The surface covered by the starting antibody Fv consisted mainly of a strand and the C-terminal helical region of its target, a GIY-YIG domain-containing protein from Thermotogales. All structures and effects described here came from computation, and none was measured experimentally.

Target: MKGSYILVLELSEDRKIYKWDLKRGLYVYVGSAMNNMEKRIQRHLSSKKKFHWHIDYLLEHATVKYIFMISSNKKIEEEISKQFSKEFSGPKGFGSTDLDVETNLYYIDDFEKFMRLVSEYLNSILH

Starting design: VH: EVQLVESGGGLVQPGGSLRLSCAASGYTDQPDPPHWVRQAPGKGLEWIGGIFDDSKVLIFSPKFKGRFTISADTSKNTAYLQMNSLRAEDTAVYYCARATKDSAFRYWGQGTLVTVSS VL: DIQMTQSPSSLSASVGDRVTITCRASSSFKSGYVHWYQQKPGKAPKLLIYSASKLQSGVPSRFSGSRSGTDFTLTISSLQPEDFATYYCQQALYGSLLFTFGQGTKVEIK

Computed backbone of the complex, before any changes:
Amino acid sequence: MKGSYILVLELSEDRKIYKWDLKRGLYVYVGSAMNNMEKRIQRHLSSKKKFHWHIDYLLEHATVKYIFMISSNKKIEEEISKQFSKEFSGPKGFGSTDLDVETNLYYIDDFEKFMRLVSEYLNSILH
Amino acid sequence: EVQLVESGGGLVQPGGSLRLSCAASGYTDQPDPPHWVRQAPGKGLEWIGGIFDDSKVLIFSPKFKGRFTISADTSKNTAYLQMNSLRAEDTAVYYCARATKDSAFRYWGQGTLVTVSS
Amino acid sequence: DIQMTQSPSSLSASVGDRVTITCRASSSFKSGYVHWYQQKPGKAPKLLIYSASKLQSGVPSRFSGSRSGTDFTLTISSLQPEDFATYYCQQALYGSLLFTFGQGTKVEIK
């Protein structure tokens, strides 16, 4: 499977992650894997990995709550992240810097609002 | 007339892998593949995950992250649950269940037992 | 937490009794649909009530469901010998993307 994915994460206490001071709470990370998304997700959840991405540092301390895998022949990561940026914010520069977004990690202060955005987005790509 | 038949259960050692199959037959107005639900002995029902939106969207419960993968072959009307790095707590009956448009699980298989033990 | 809160976890009753089981859905969304299932030992769950109060085809009329806000109730008006089973509520949340079951209620013979 190839495309984009969403990780819902919980950070149980305030922590410095890489170069960012993150508050405890729920976060959402958006990523893409155009070769093997299942293997990418397995790597994210593994404790046996080298740190290559910003998300690797966060996952050392955060618990993954939900995983959304969205099949696509093209990267829709930026499109998804732009939807989240309308209502949520996160640490500037987290994730890929080649996208037209400030971050791929969003602090979720309202999980119901997050799920409405996800549901509306998924419904919109059916139409 | 709608029928779901799970297969592929059995005894497996910790750290092993197993693939379950759910063969679906009969008409339904819900196009999505069956969902996977498990039940440990003497315990409640646990939703594992589902495939949505013409197999474009997969959603997993947190309890099964990274060890279980779901897929479907629509040409065979078959859903799959791939289980890796199995642990004793994965011992359960595994059901496939098809949701209808009201999101009720109206159709269930009889389940397949997976036992993870030395 | 998305987990539905179901009560009681078990109860003992006699044939002919009125039995009431409750399930509290997440208060996060107004649009949650709640469904009720019966499961007998060694068998798959069976749908009884869907969309809070609608009786599934082939289910006896002694089963009924009701809703008050986020509280959902399954009632068996006069318990029969074949009704001794475990009962589960189930919710589909967030545009039917997340699915969760209550913990179950075991109904035992007194």

Each chain is numbered sequentially, with H: marking heavy-chain residues, L: light-chain residues and no prefix the target's. Initially, CDR-H2 and the adjoining framework formed backbone hydrogen bonds with I67, M69 and S71 of the strand, while CDR-L3 lay against Y66 and the helical residues E112, M115 and S119. Each step was compared with the parent sequence, the best design up to that point.

## Step 1: L:29

Replacement of F with Y at position L:29, in CDR-L1, was predicted to be deleterious, and the parent sequence was kept. Both rings only grazed E112, so the contacts did not explain the loss.

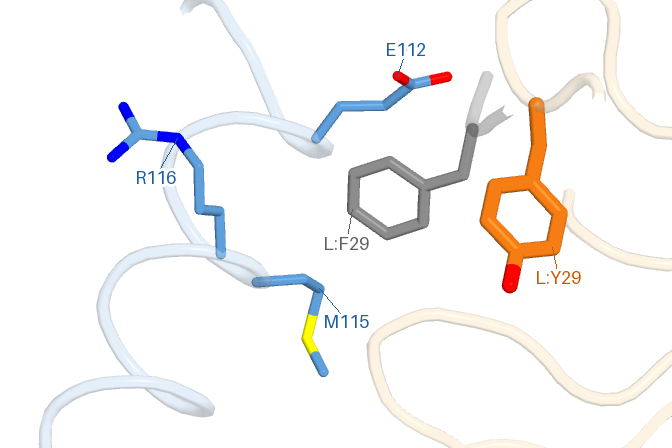
F to Y at position L:29 near E112, M115 and R116, with the old side chain gray, the new one orange and target residues blue. The close-ups each come from a single predicted structure, whose polar contacts are dashed; some don't hold up in repeat predictions, and the text doesn't count them.

## Step 2: L:94

Y to F at position L:94, in CDR-L3, underperformed in silico and was discarded. Without its hydroxyl, the ring kept M115 but exchanged E112 for F68 and F114. Meanwhile H:V57 lost L122, and L:L97 lost M115 and S119, which may have outweighed the new aromatic contacts.

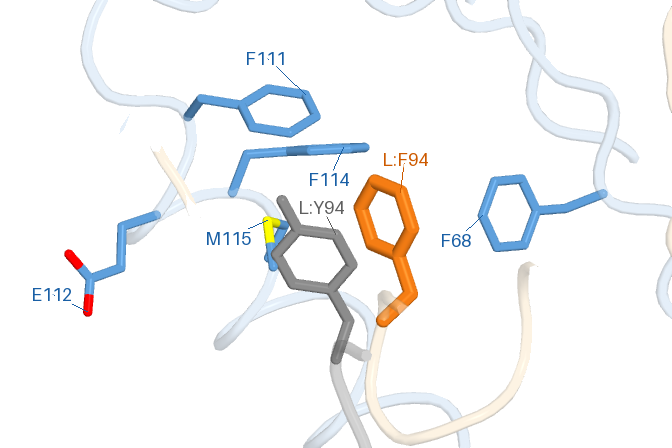
Y to F at position L:94, with F68, E112, F114 and M115.

## Step 3: L:97

L to I at position L:97 was computed to be unfavorable and was not retained. Both isomers rested on M115 and S119, but H:F60 no longer lay against I67. Branching nearer the backbone may have subtly altered the fit.

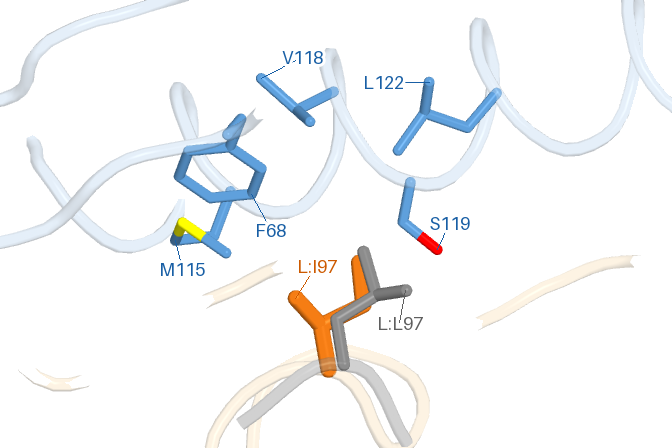
L to I at position L:97, beside M115 and S119.

## Step 4: H:53

D to F at position H:53, in CDR-H2, outperformed the parent sequence in silico and was carried forward. The aspartate had reached only L126, whereas the ring spanned L122, N123 and L126. A broad nonpolar side chain presumably suited this leucine-rich helix face better than a carboxylate, which is costly to strip of water.

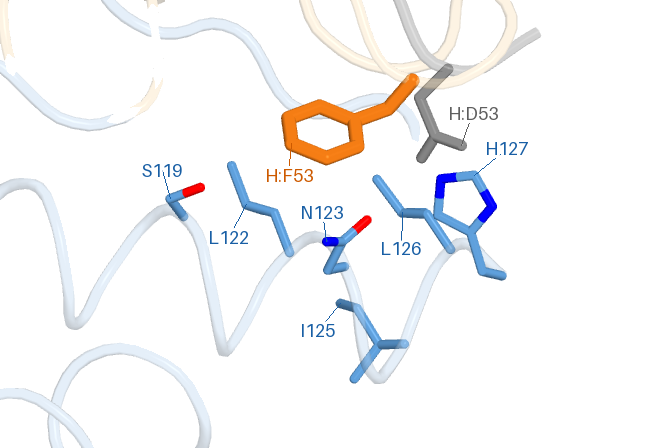
D to F at position H:53, with L122, N123 and L126.

## Step 5: L:97

L to Y at position L:97 was predicted to be neutral, so leucine stayed. Tyrosine added a hydrogen bond to S119 but gave up M115, suggesting that a polar gain offset a hydrophobic loss.

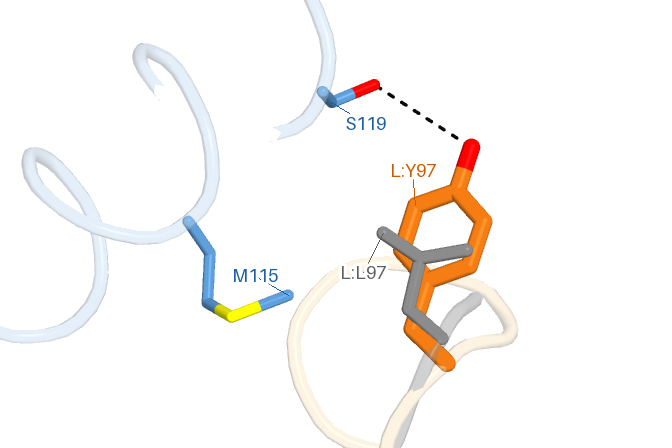
L to Y at position L:97, next to M115 and S119.

## Step 6: H:53, H:59 and L:98

Together, F to H at position H:53, I to T at position H:59 and L to Y at position L:98 were computed to be neutral, and none was adopted. The histidine hydrogen-bonded to N123 and kept L126 but lost L122, while the threonine preserved contact with F68. L:Y98 retained Y66 but released F68, F111 and M115, and H:F60 lost its backbone bond to I67. New contacts from L:F29 to M115 and from L:Y94 to Y66 and F68 may have compensated.

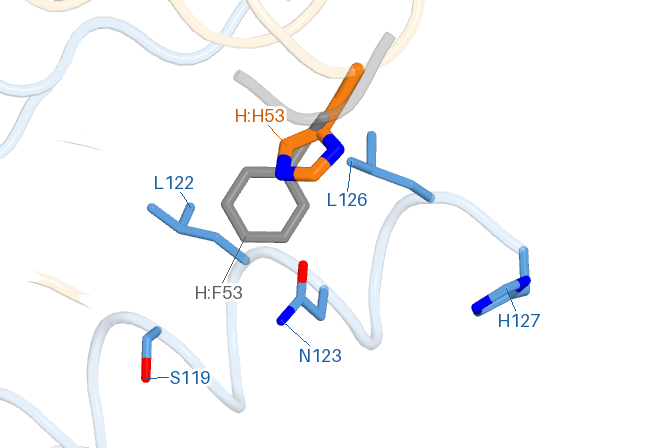
F to H at position H:53, with L122, N123 and L126.

## Step 7: H:57

V to L at position H:57 was predicted to be beneficial and entered the parent sequence. Valine had touched L122, and the longer leucine also reached F68, plausibly filling hydrophobic space between helix and strand. Elsewhere, the H:G66 backbone bonded to Q42 and L:Y94 met E120, although H:F53 lost L122.

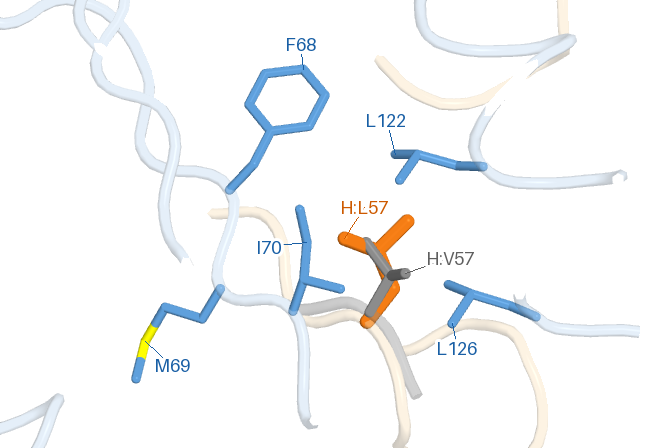
V to L at position H:57, with F68, I70 and L122.

## Step 8: H:56, L:32 and L:94

K to I at position H:56, G to L at position L:32 and Y to F at position L:94 were jointly computed to be favorable, and all were kept. Like the lysine, H:I56 touched L126 and made a backbone bond to S71. L:G32 had skimmed E112, and L:L32 made no consistent contact. The ring at L:94 left R116 and its hydrogen bond with E120 for F111, E112 and M115. H:F53 gained S119 and L122, and H:I59 gained Y66, while L:L93 lost M115 and L:L97 lost S119.

Better hydrophobic coverage was a possible cause, but no single replacement could be credited, particularly as L:F94 alone had underperformed in an earlier background.

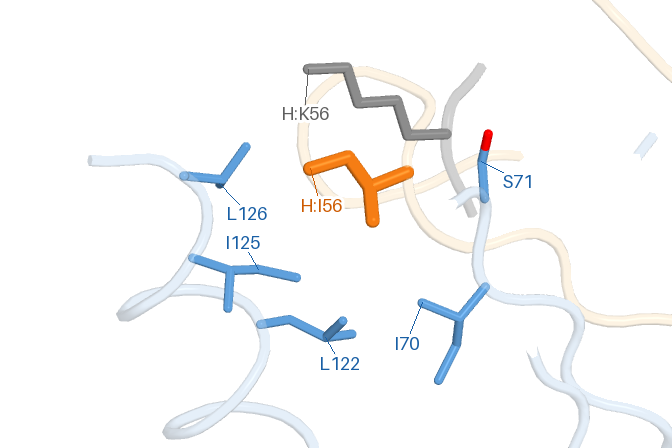
K to I at position H:56, near S71 and L126.

## Step 9: H:53, H:57 and L:30

Combining F to L at position H:53, L to F at position H:57 and K to I at position L:30 was predicted to be strongly deleterious, and the parent sequence stood. No reliable complex could be modelled. The replacements affected the ring covering S119 to L126, the leucine bridging F68 and L122, and a CDR-L1 lysine that lay against E112 and made a backbone bond to it. Their effects could not be separated.

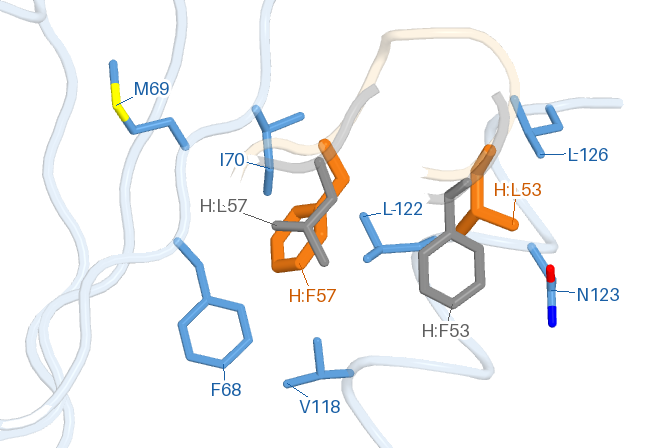
L to F at position H:57 and F to L at position H:53, with F68, L122, N123 and L126.

## Step 10: L:98

L to Y at position L:98 underperformed greatly in silico and was rejected. Leucine had nestled among Y66, F68, F111 and M115, but tyrosine kept only Y66 and F111, and L:I2 also lost F111. The larger, more polar ring probably fitted this hydrophobic hollow poorly. In step 6, the accompanying replacements or the different background may have masked that cost.

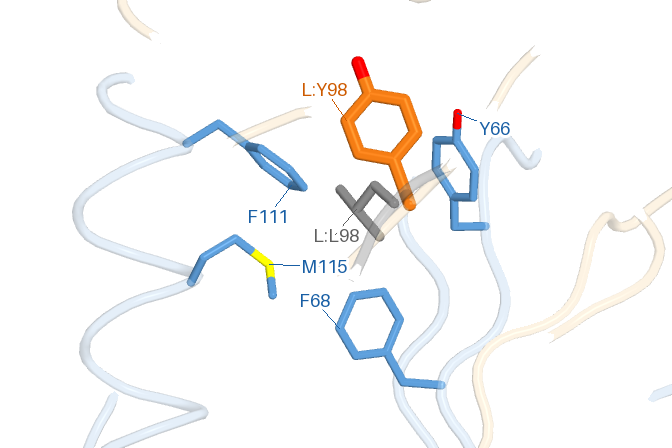
L to Y at position L:98, among Y66, F68, F111 and M115.

## Step 11: H:53

F to R at position H:53 was computed to be highly unfavorable, so phenylalanine remained. Arginine held none of the ring's contacts with S119, L122, N123 and L126, and the binder shifted. H:W47 and H:I59 lost Y66, and L:K30 lost its bond to E112, despite new CDR-L3 contacts with F68, F114 and M115. As with the original aspartate, charge seemed ill suited to this patch.

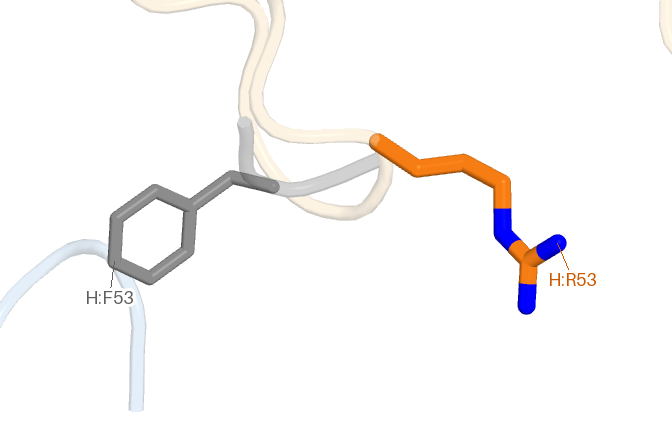
F to R at position H:53, with the old binder overlaid on the new pose and no target residue close enough to draw.

## Step 12: H:55

S to T at position H:55 underperformed by a wide margin in silico and was dropped. Serine had only brushed S71, whereas threonine formed a backbone hydrogen bond with it. H:K65 gained L45 and H:I59 lost Y66, changes that did not readily account for so large a decline.

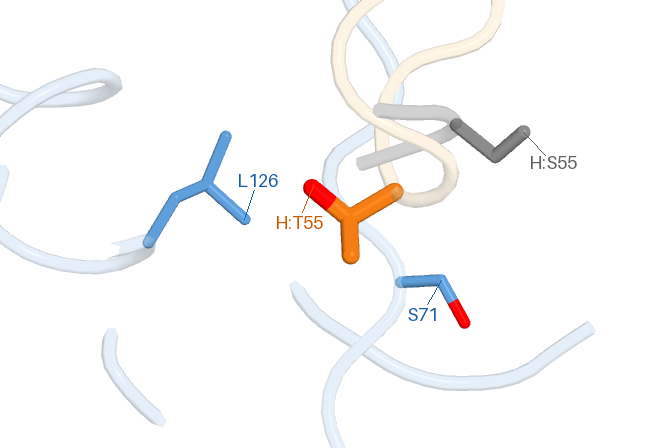
S to T at position H:55, near S71 and L126.

## Step 13: L:94

F to M at position L:94 was predicted to be deleterious and was set aside. The ring had lain against F111, E112 and M115, but methionine found no stable contact. A flexible chain apparently could not substitute for a flat aromatic surface.

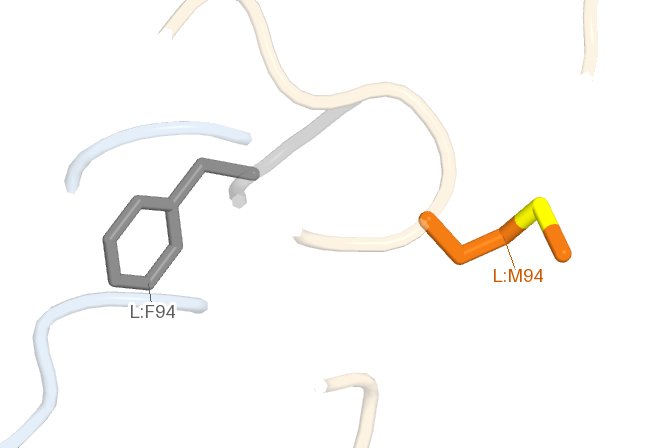
F to M at position L:94, with the old binder overlaid on the new pose and no target residue within drawing range.

## Step 14: H:53, L:30 and L:98

F to S at position H:53, K to T at position L:30 and L to R at position L:98 were together computed to be very unfavorable, leaving the parent sequence unchanged. The complex could not be predicted with confidence. Removing the ring from the helix, altering the E112 contact and placing a charge in the hollow beside F68 could each have contributed.

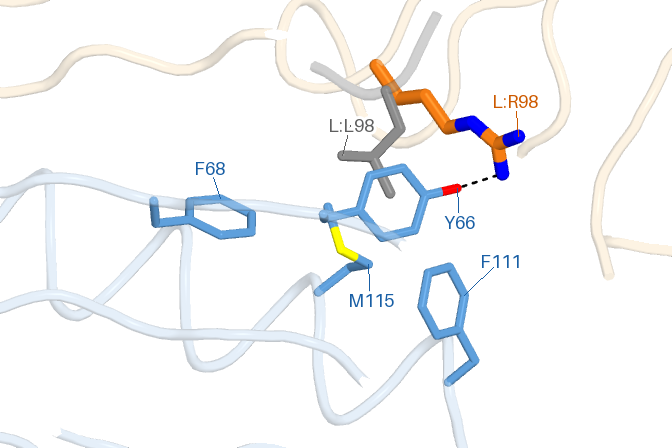
L to R at position L:98, with Y66, F68, F111 and M115.

## Step 15: H:58

L to F at position H:58 performed on a par with the parent sequence in silico and was not taken up. Both residues touched M1 and made the backbone bond to M69, which suggested some freedom in side-chain size. A new contact between H:T69 and E38 brought no evident benefit.

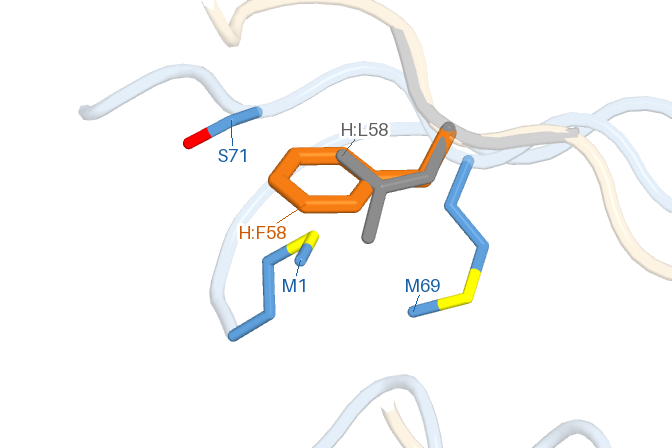
L to F at position H:58, with M1, M69 and S71.

## Step 16: H:57, H:59 and L:30

L to V at position H:57, I to V at position H:59 and K to R at position L:30 were jointly predicted to be strongly deleterious and were discarded. H:V57 kept L122 but traded F68 for I70, H:V59 kept F68 but lost Y66, and L:R30 only grazed E112, without the backbone bond. H:F53 also lost S119, and L:F94 lost E112. Looser packing probably outweighed both a new contact between H:K65 and L45 and relief of the like-charge pairing of L:D1 with E10.

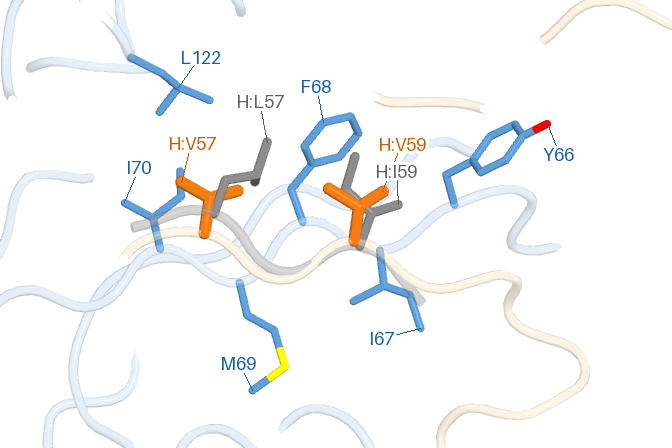
L to V at position H:57 and I to V at position H:59, with Y66, F68, I70 and L122.

## What the predictions favored

The best design, obtained in step 8, far outperformed the starting Fv in silico and had a confidently predicted interface. It differed from the start by H:F53, H:I56, H:L57, L:L32 and L:F94.

Final design: VH: EVQLVESGGGLVQPGGSLRLSCAASGYTDQPDPPHWVRQAPGKGLEWIGGIFFDSILLIFSPKFKGRFTISADTSKNTAYLQMNSLRAEDTAVYYCARATKDSAFRYWGQGTLVTVSS VL: DIQMTQSPSSLSASVGDRVTITCRASSSFKSLYVHWYQQKPGKAPKLLIYSASKLQSGVPSRFSGSRSGTDFTLTISSLQPEDFATYYCQQALFGSLLFTFGQGTKVEIK

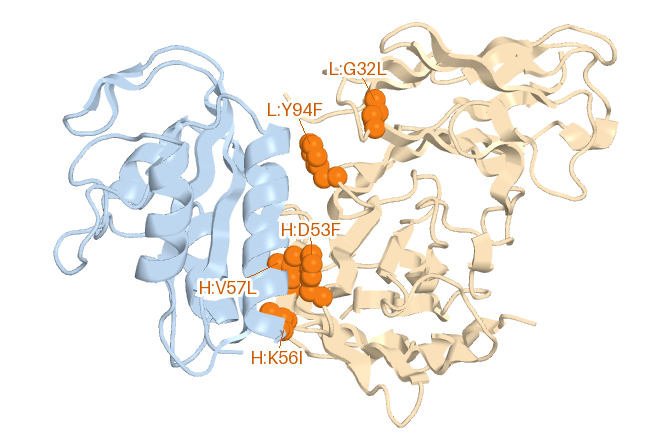
The final complex, with the target pale blue, the binder pale orange and side chains differing from the start as orange spheres.

The predictions favored backbone pairing of H:56, H:58 and H:60 with S71, M69 and I67, flanked by well-fitted hydrophobic side chains. The clearest preferences were phenylalanine at H:53 over L122, N123 and L126, leucine at H:57 between F68 and L122, and leucine at L:98 among Y66, F68, F111 and M115. Around M115, they favored an aromatic ring at L:94 and leucine or tyrosine over isoleucine at L:97, while H:58 accepted leucine or phenylalanine. The best design also retained H:I59 on Y66 and F68, and L:K30 at E112, although neither was varied alone.

The models argued against charge at H:53, tyrosine at L:29 or L:98, methionine at L:94 and threonine at H:55. An added hydrogen bond was not by itself enough to yield a predicted improvement.